The target, a DUF2480 family protein from an unclassified member of candidate division Zixibacteria: MKVIDITSLVNGQIIQEEPFRQAVENFNWEQYKGKRVLVQGCGPVPIPTWAYMMVTAKLSQYASSINYGEVKNPFLVFQSKKNGR

The starting design, a 72-residue minibinder: GPAEFEEGIRALAELLERAGVDPSVGRFFIFLLREEPDRENRRRILRAFAEEVMPPDDGEEFDRARDLILAN

This is the structural model for those sequences.
Amino acid sequence: MKVIDITSLVNGQIIQEEPFRQAVENFNWEQYKGKRVLVQGCGPVPIPTWAYMMVTAKLSQYASSINYGEVKNPFLVFQSKKNGR
Amino acid sequence: GPAEFEEGIRALAELLERAGVDPSVGRFFIFLLREEPDRENRRRILRAFAEEVMPPDDGEEFDRARDLILAN
Repeated sequence: MKVIDITSLVNGQIIQEEPFRQAVENFNWEQYKGKRVLVQGCGPVPIPTWAYMMVTAKLSQYASSINYGEVKNPFLVFQSKKNGR
Repeated sequence: GPAEFEEGIRALAELLERAGVDPSVGRFFIFLLREEPDRENRRRILRAFAEEVMPPDDGEEFDRARDLILAN
């Protein structure tokens, strides 16, 4: 399972809307194509709800599943139905 | 008020279903809106969803649901 730390998109800086939006637009989401992904917000930086939404909206276009929380106890948010039949 | 918020959520849920948005993504979106007390942060959630998930043809219906949700 691939792990993404939301704060890594802004190098651990405080999450602000426009810089984060640009970071999300420029991020290599293709690396998560078909992968089971665990989303975490590690460290002291507060993660706004809208940042989680931006990340989840992007990941849902690529990942086979999206989980939140810890590796030992993940919370499933989204699971792809496999791209078409 | 609370009634407007619930009407907006209901309208949004119906729109997401008609647009074919994955039910899990839709439920997560609504969960975040319900858990976010700050109106401007709710606007940012709605903007992110509109930009990344909604088809362009549903923009007017989405804007109406958004305005109801942000009426609080």

The target site has a largely hydrophobic helical centre at T49, W50, M53 and M54, flanked by charged E17, R21, E25 and K58 and by strands bearing Y68, V77 and F78. The binder covers it with helices 2 and 3 and nearby loops. Each candidate mutates the best binder so far, the incumbent, and is compared with it. All structures and binding effects here are computed, not measured.

On binder helix 2, L32 rests against target T49 and M53; on helix 3, R44 lies against target W50 and forms a salt bridge with E17. Will L32->Q with R44->N strengthen the predicted engagement?

Prediction: No, it is far weaker. No reliable binding arrangement emerges. Lost hydrophobic contact and lost charge pairing could each contribute.

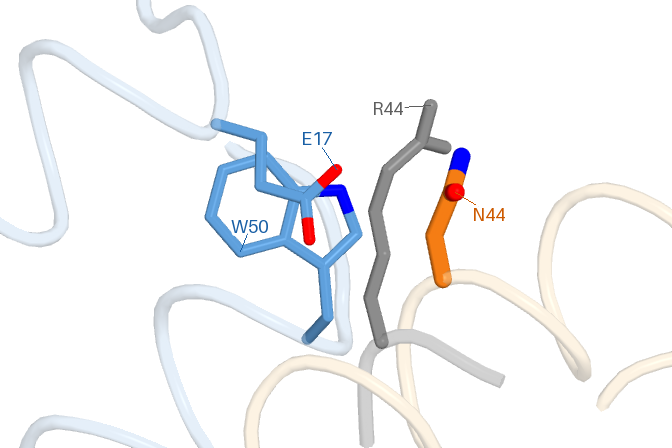
R44->N beside target E17 and W50, with the old side chain gray, the new one orange and target residues blue. The close-ups each come from a single predicted structure, whose polar contacts are dashed; only those that persist from model to model count as bonds in the text.

Binder D58 sits in a loop, without lasting target contact. Is modelled binding gained or reduced with D58->Y?

Prediction: Gained, and this candidate becomes the incumbent. Tyrosine makes no lasting contact either. Binder E52 adds a hydrogen bond to target Q61, but the contacts offer no direct explanation of tyrosine's effect.

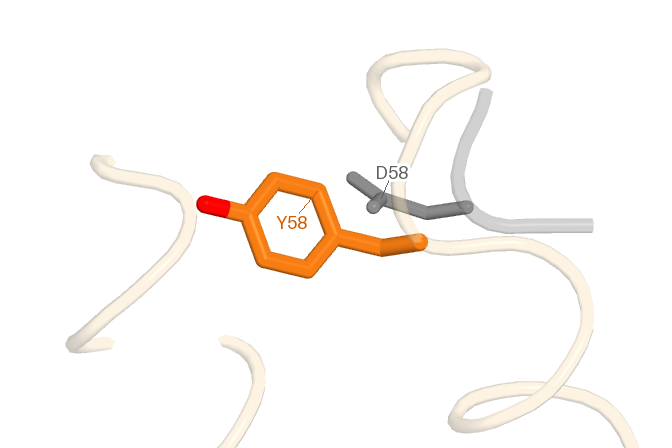
D58->Y, with no target residue near enough to draw.

E52, on binder helix 3, touches target A57, pairs with K58 and hydrogen-bonds to Q61. Does the E52->W candidate gain or lose predicted affinity?

Prediction: It loses affinity. Tryptophan reaches further, to target R21, V24 and M54, but gives up the salt bridge and one hydrogen bond. Polar pairing seems to matter more here than coverage.

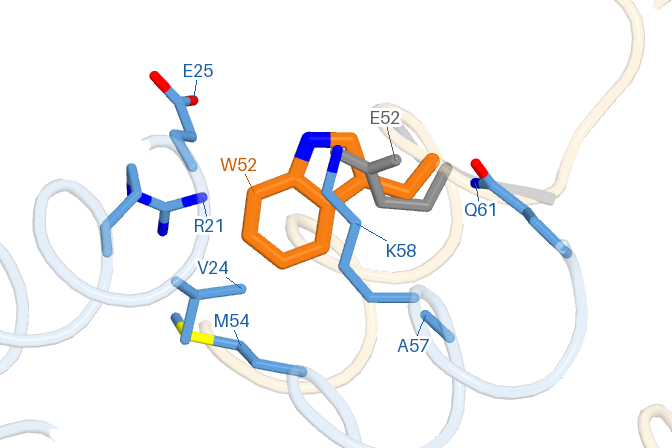
E52->W among target R21, V24, E25, M54, A57, K58 and Q61.

On binder helix 2, V25 meets target F78, and F29 meets target M53. Should we expect stronger engagement from V25->L with F29->V?

Prediction: Yes, stronger, and both carry forward. Each keeps its partner, binder L25 adds target S60, and binder F28 now reaches target M53. The helix may fit more snugly, though neither mutation can be credited alone.

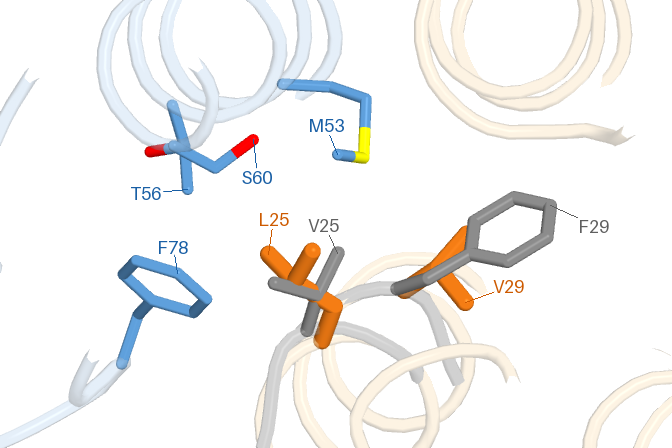
V25->L and F29->V with target M53, T56, S60 and F78.

Binder F28 nestles among target M53, T56, Y68 and V77, while N41 on binder helix 3 hydrogen-bonds to target W50. Is computed binding gained or reduced with F28->N and N41->V?

Prediction: Greatly reduced, with no credible complex. Removing an aromatic ring from a hydrophobic patch could be responsible, as could removing the hydrogen-bonding amide.

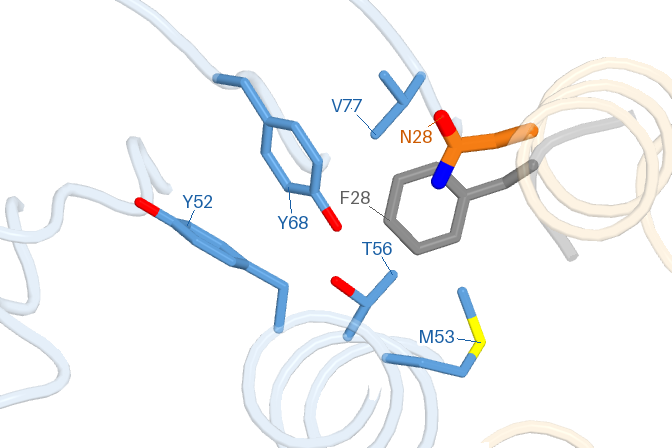
F28->N with target Y52, M53, T56, Y68 and V77.

Binder loop residue E36 touches target T49 and hydrogen-bonds to it. Does the E36->H candidate gain or lose modelled affinity?

Prediction: It loses a great deal. Histidine keeps the touch without the bond, and binder N41 lets go of target W50. A new salt bridge from binder R43 to target E17 apparently cannot compensate.

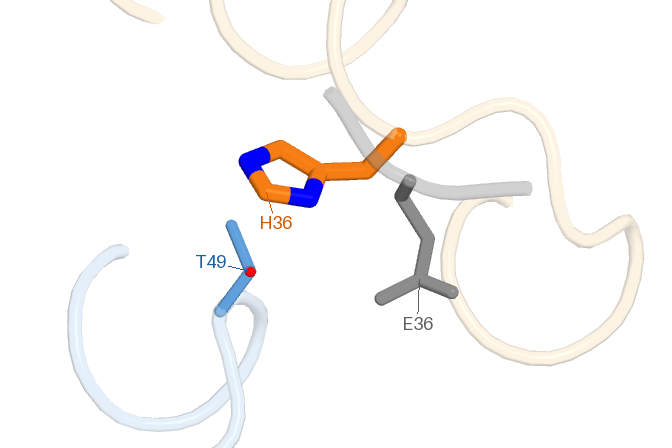
E36->H beside target T49.

Binder L25 lies against target S60 and F78. Will L25->R let the binder engage more strongly in the model?

Prediction: No, far less strongly. The binder cannot be placed with confidence, probably because a long, charged side chain fits poorly against this aromatic surface.

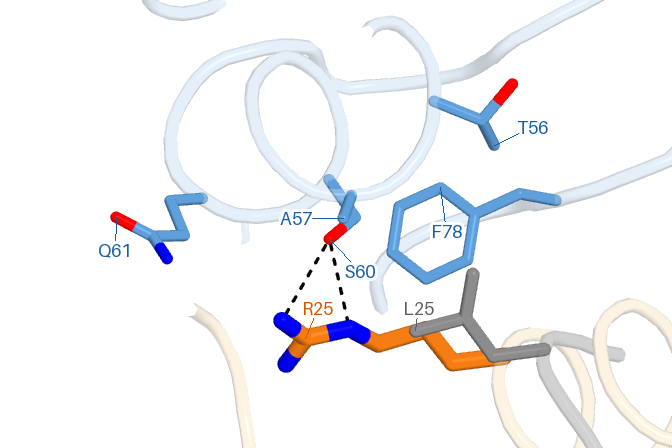
L25->R with target T56, A57, S60, Q61 and F78.

Return to binder E36 and its hydrogen bond with target T49. Is predicted binding gained or reduced with E36->R?

Prediction: Reduced. Arginine touches that threonine without bonding, while binder N41 gains a bond to it but loses its packing against target W50. Both replacements suggest that a hydrogen-bond-accepting carboxylate suits this spot.

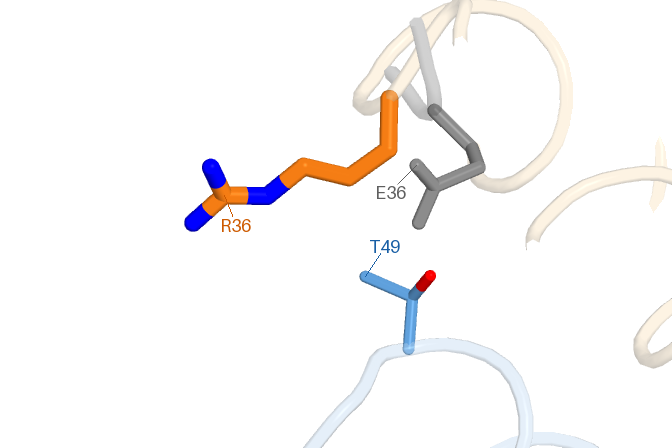
E36->R beside target T49.

On binder helix 3, R44 contacts target E17 and W50, and R47 pairs with target E17 and E18 near R21. Does the candidate with R44->G and R47->F gain or lose computed affinity?

Prediction: It loses affinity. Glycine only grazes target W50, and phenylalanine hardly reaches target R21. The missing salt bridges are a likely cause, and glycine may also loosen the helix.

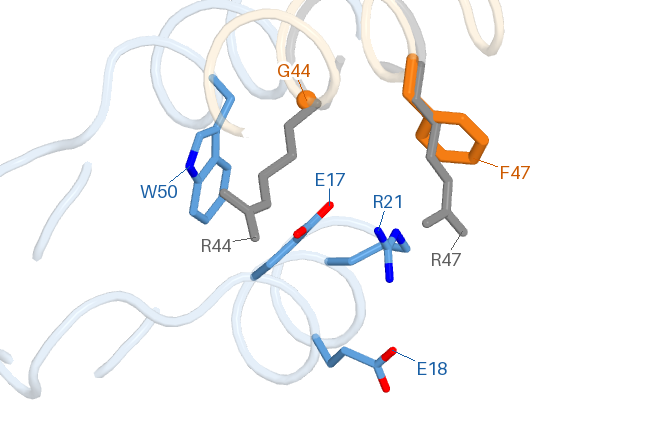
R44->G and R47->F with target E17, E18, R21 and W50.

S24, early in binder helix 2, just brushes target V77 and F78; binder R44 holds target E17 and W50. Will S24->P with R44->K make the modelled engagement stronger?

Prediction: Yes, stronger, and both join the incumbent. Lysine preserves arginine's contacts, and proline settles against target L76 and V77. Binder D22 now hydrogen-bonds to the backbone of target Q79, and binder L25 bonds backbone to backbone with target V77. Closer strand contact plausibly helps, although the mutations are not tested separately.

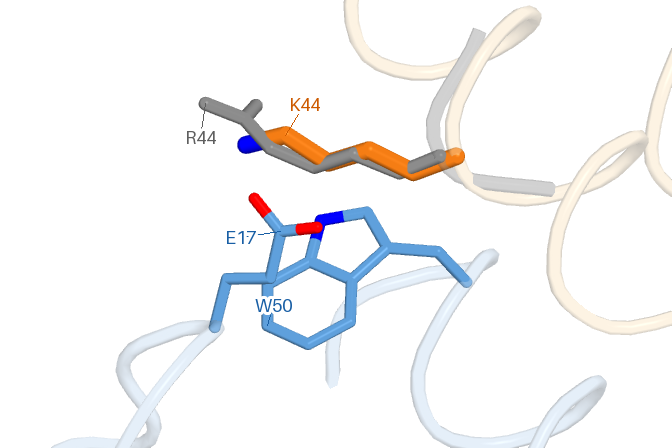
R44->K beside target E17 and W50.

Besides that hydrogen bond, binder loop residue D22 leans on target F78 and Q79. Is the D22->L candidate expected to gain or lose affinity?

Prediction: It loses affinity. Leucine retains only target F78, while binder P24 loses its strand contacts and L25 its backbone bond. Despite new packing elsewhere, the aspartate seems better at holding this end in place.

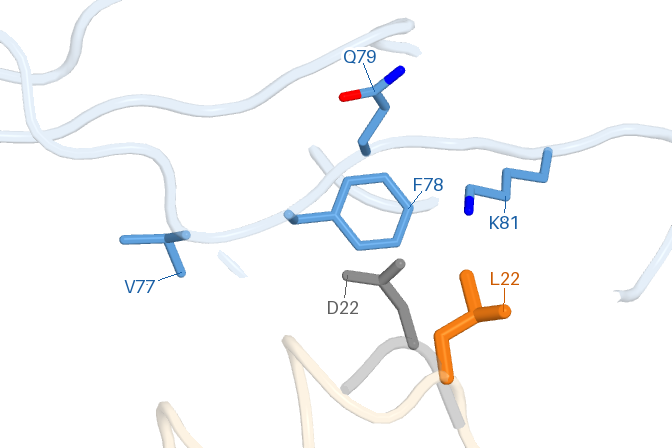
D22->L with target V77, F78, Q79 and K81.

Binder L32 covers target T49 and M53, and binder E52 pairs with target K58. Is modelled binding gained or reduced with L32->H and E52->L?

Prediction: Sharply reduced, leaving no dependable arrangement. Polarity enters the hydrophobic centre as charge leaves the edge, and either might do the damage.

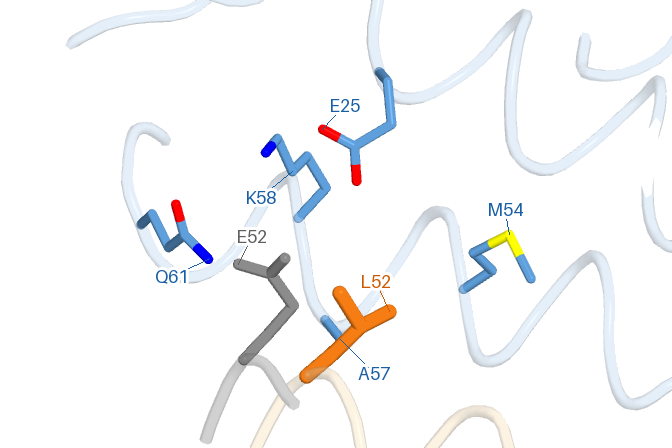
E52->L with target E25, M54, A57, K58 and Q61.

Binder L25 contacts target V77 and F78, and binder R47 forms a salt bridge with target E17. Will L25->V with R47->E strengthen the computed engagement?

Prediction: No, it is much weaker. Valine merely skims target S60, neighbouring strand contacts fall away, and the new glutamate sits near target E17. Repulsion and poorer packing may both contribute.

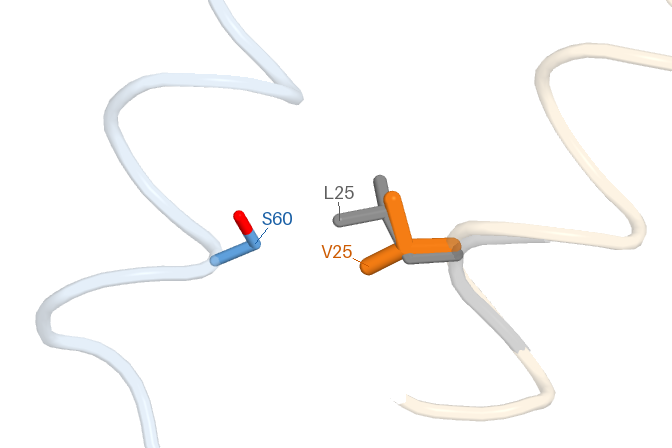
L25->V near target S60, with the old binder overlaid on the new pose.

On binder helix 3, K44 engages target E17 and W50, and V53 touches target A57. Does the candidate with K44->F and V53->H gain or lose predicted affinity?

Prediction: It loses heavily. The binder sits differently, and neither new residue keeps a stable target contact. Losing the salt bridge may contribute, but the shift obscures the cause.

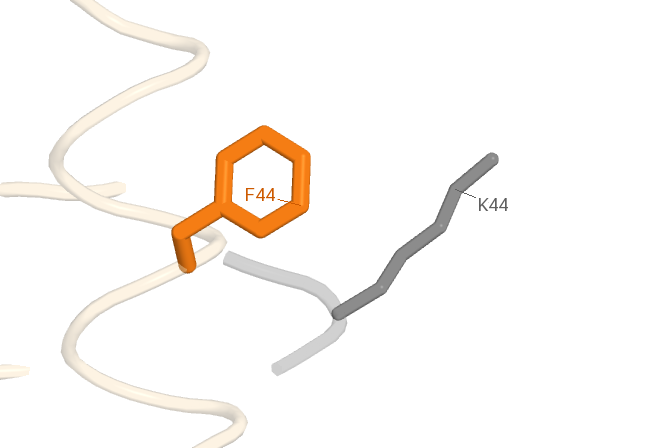
K44->F, with the old binder overlaid on the new pose and no target residue near enough to draw.

Binder D22 contacts target F78 and Q79, and binder F28 contacts target T56, Y68 and V77. Is expected binding gained or reduced with D22->N and F28->H?

Prediction: Reduced. Asparagine keeps the bond to target Q79 but packs less, and binder P24 leaves target L76. Histidine hydrogen-bonds to target Y68 but loses T56. The new bond apparently does not repay the lost packing.

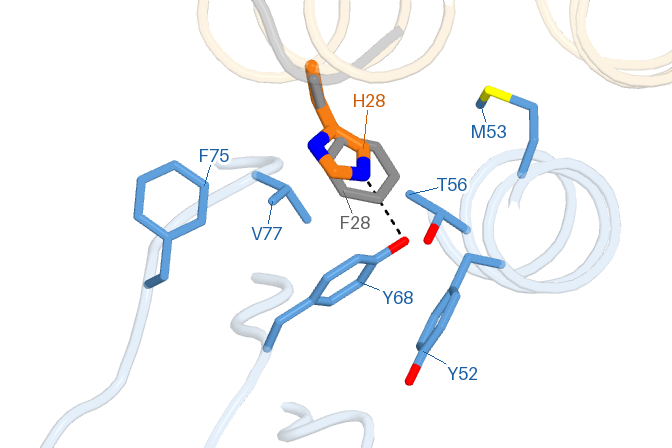
F28->H with target Y52, M53, T56, Y68, F75 and V77.

Consider again binder E52, in contact with target A57, K58 and Q61. Does the E52->D candidate gain or lose computed affinity?

Prediction: Neither; affinity is about unchanged, and the incumbent stays. Aspartate keeps the salt bridge to target K58 and adds a hydrogen bond to Q61, suggesting that charge matters more than length.

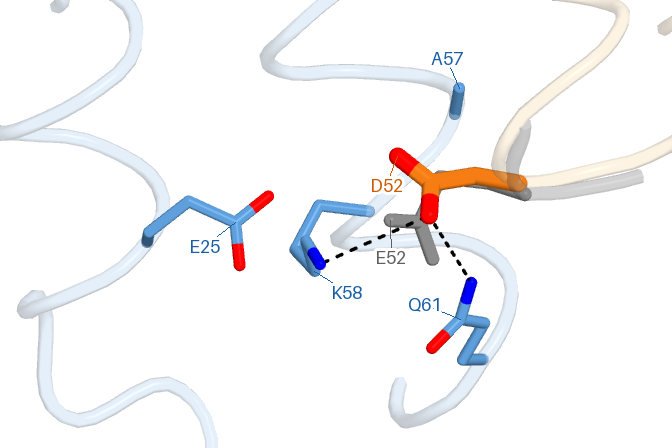
E52->D with target E25, A57, K58 and Q61.

Binder P24 rests on target L76 and V77, and binder V29 on target M53. Will P24->Q with V29->L let the binder engage more strongly in the model?

Prediction: No, about as strongly, so neither is kept. Both retain their partners, and binder F28 regains target M53. These positions appear to tolerate some variety.

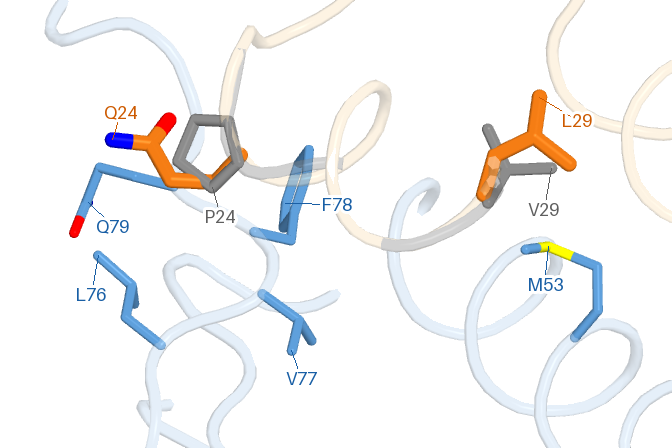
P24->Q and V29->L with target M53, L76, V77, F78 and Q79.

The best design overall carries S24->P, V25->L, F29->V, R44->K and D58->Y. It is predicted to bind far better than the start, through a confidently modelled interface: GPAEFEEGIRALAELLERAGVDPPLGRFVIFLLREEPDRENRRKILRAFAEEVMPPDYGEEFDRARDLILAN

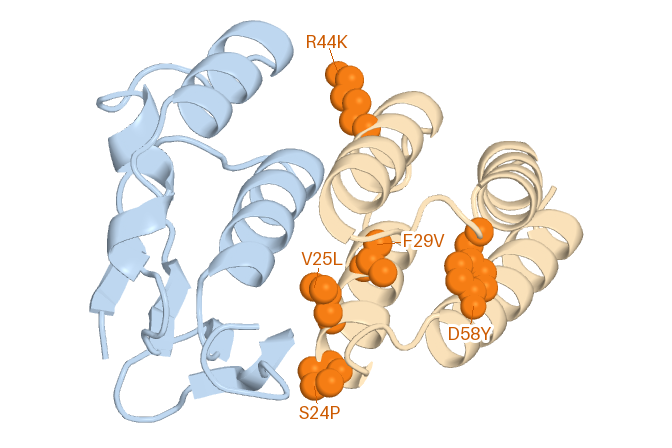
The final complex, with the target pale blue, the binder pale orange and side chains that differ from the start as orange spheres.

What, then, does this target want? The predictions favor a hydrophobic centre, with binder V29, L32, I45, A48 and F49 around target M53, and binder F28 against target T56, Y68 and V77. Along the target's strands, they favor aspartate at binder position 22, proline or perhaps glutamine at 24, and leucine at 25.

Around that centre, they favor matched polar partners: binder E36 for target T49, binder N41 for target W50, positive side chains at binder 44 and 47 for target E17, and either acid at binder 52 for target K58. Tyrosine at binder 58 is favored for unclear reasons.

Single mutations in the binder argue against arginine at 25, leucine at 22, histidine or arginine at 36, and tryptophan at 52. With less certainty, because the mutations come in pairs, the predictions also disfavor polar side chains at 28 and 32 and the loss of positive charge at 44 or 47.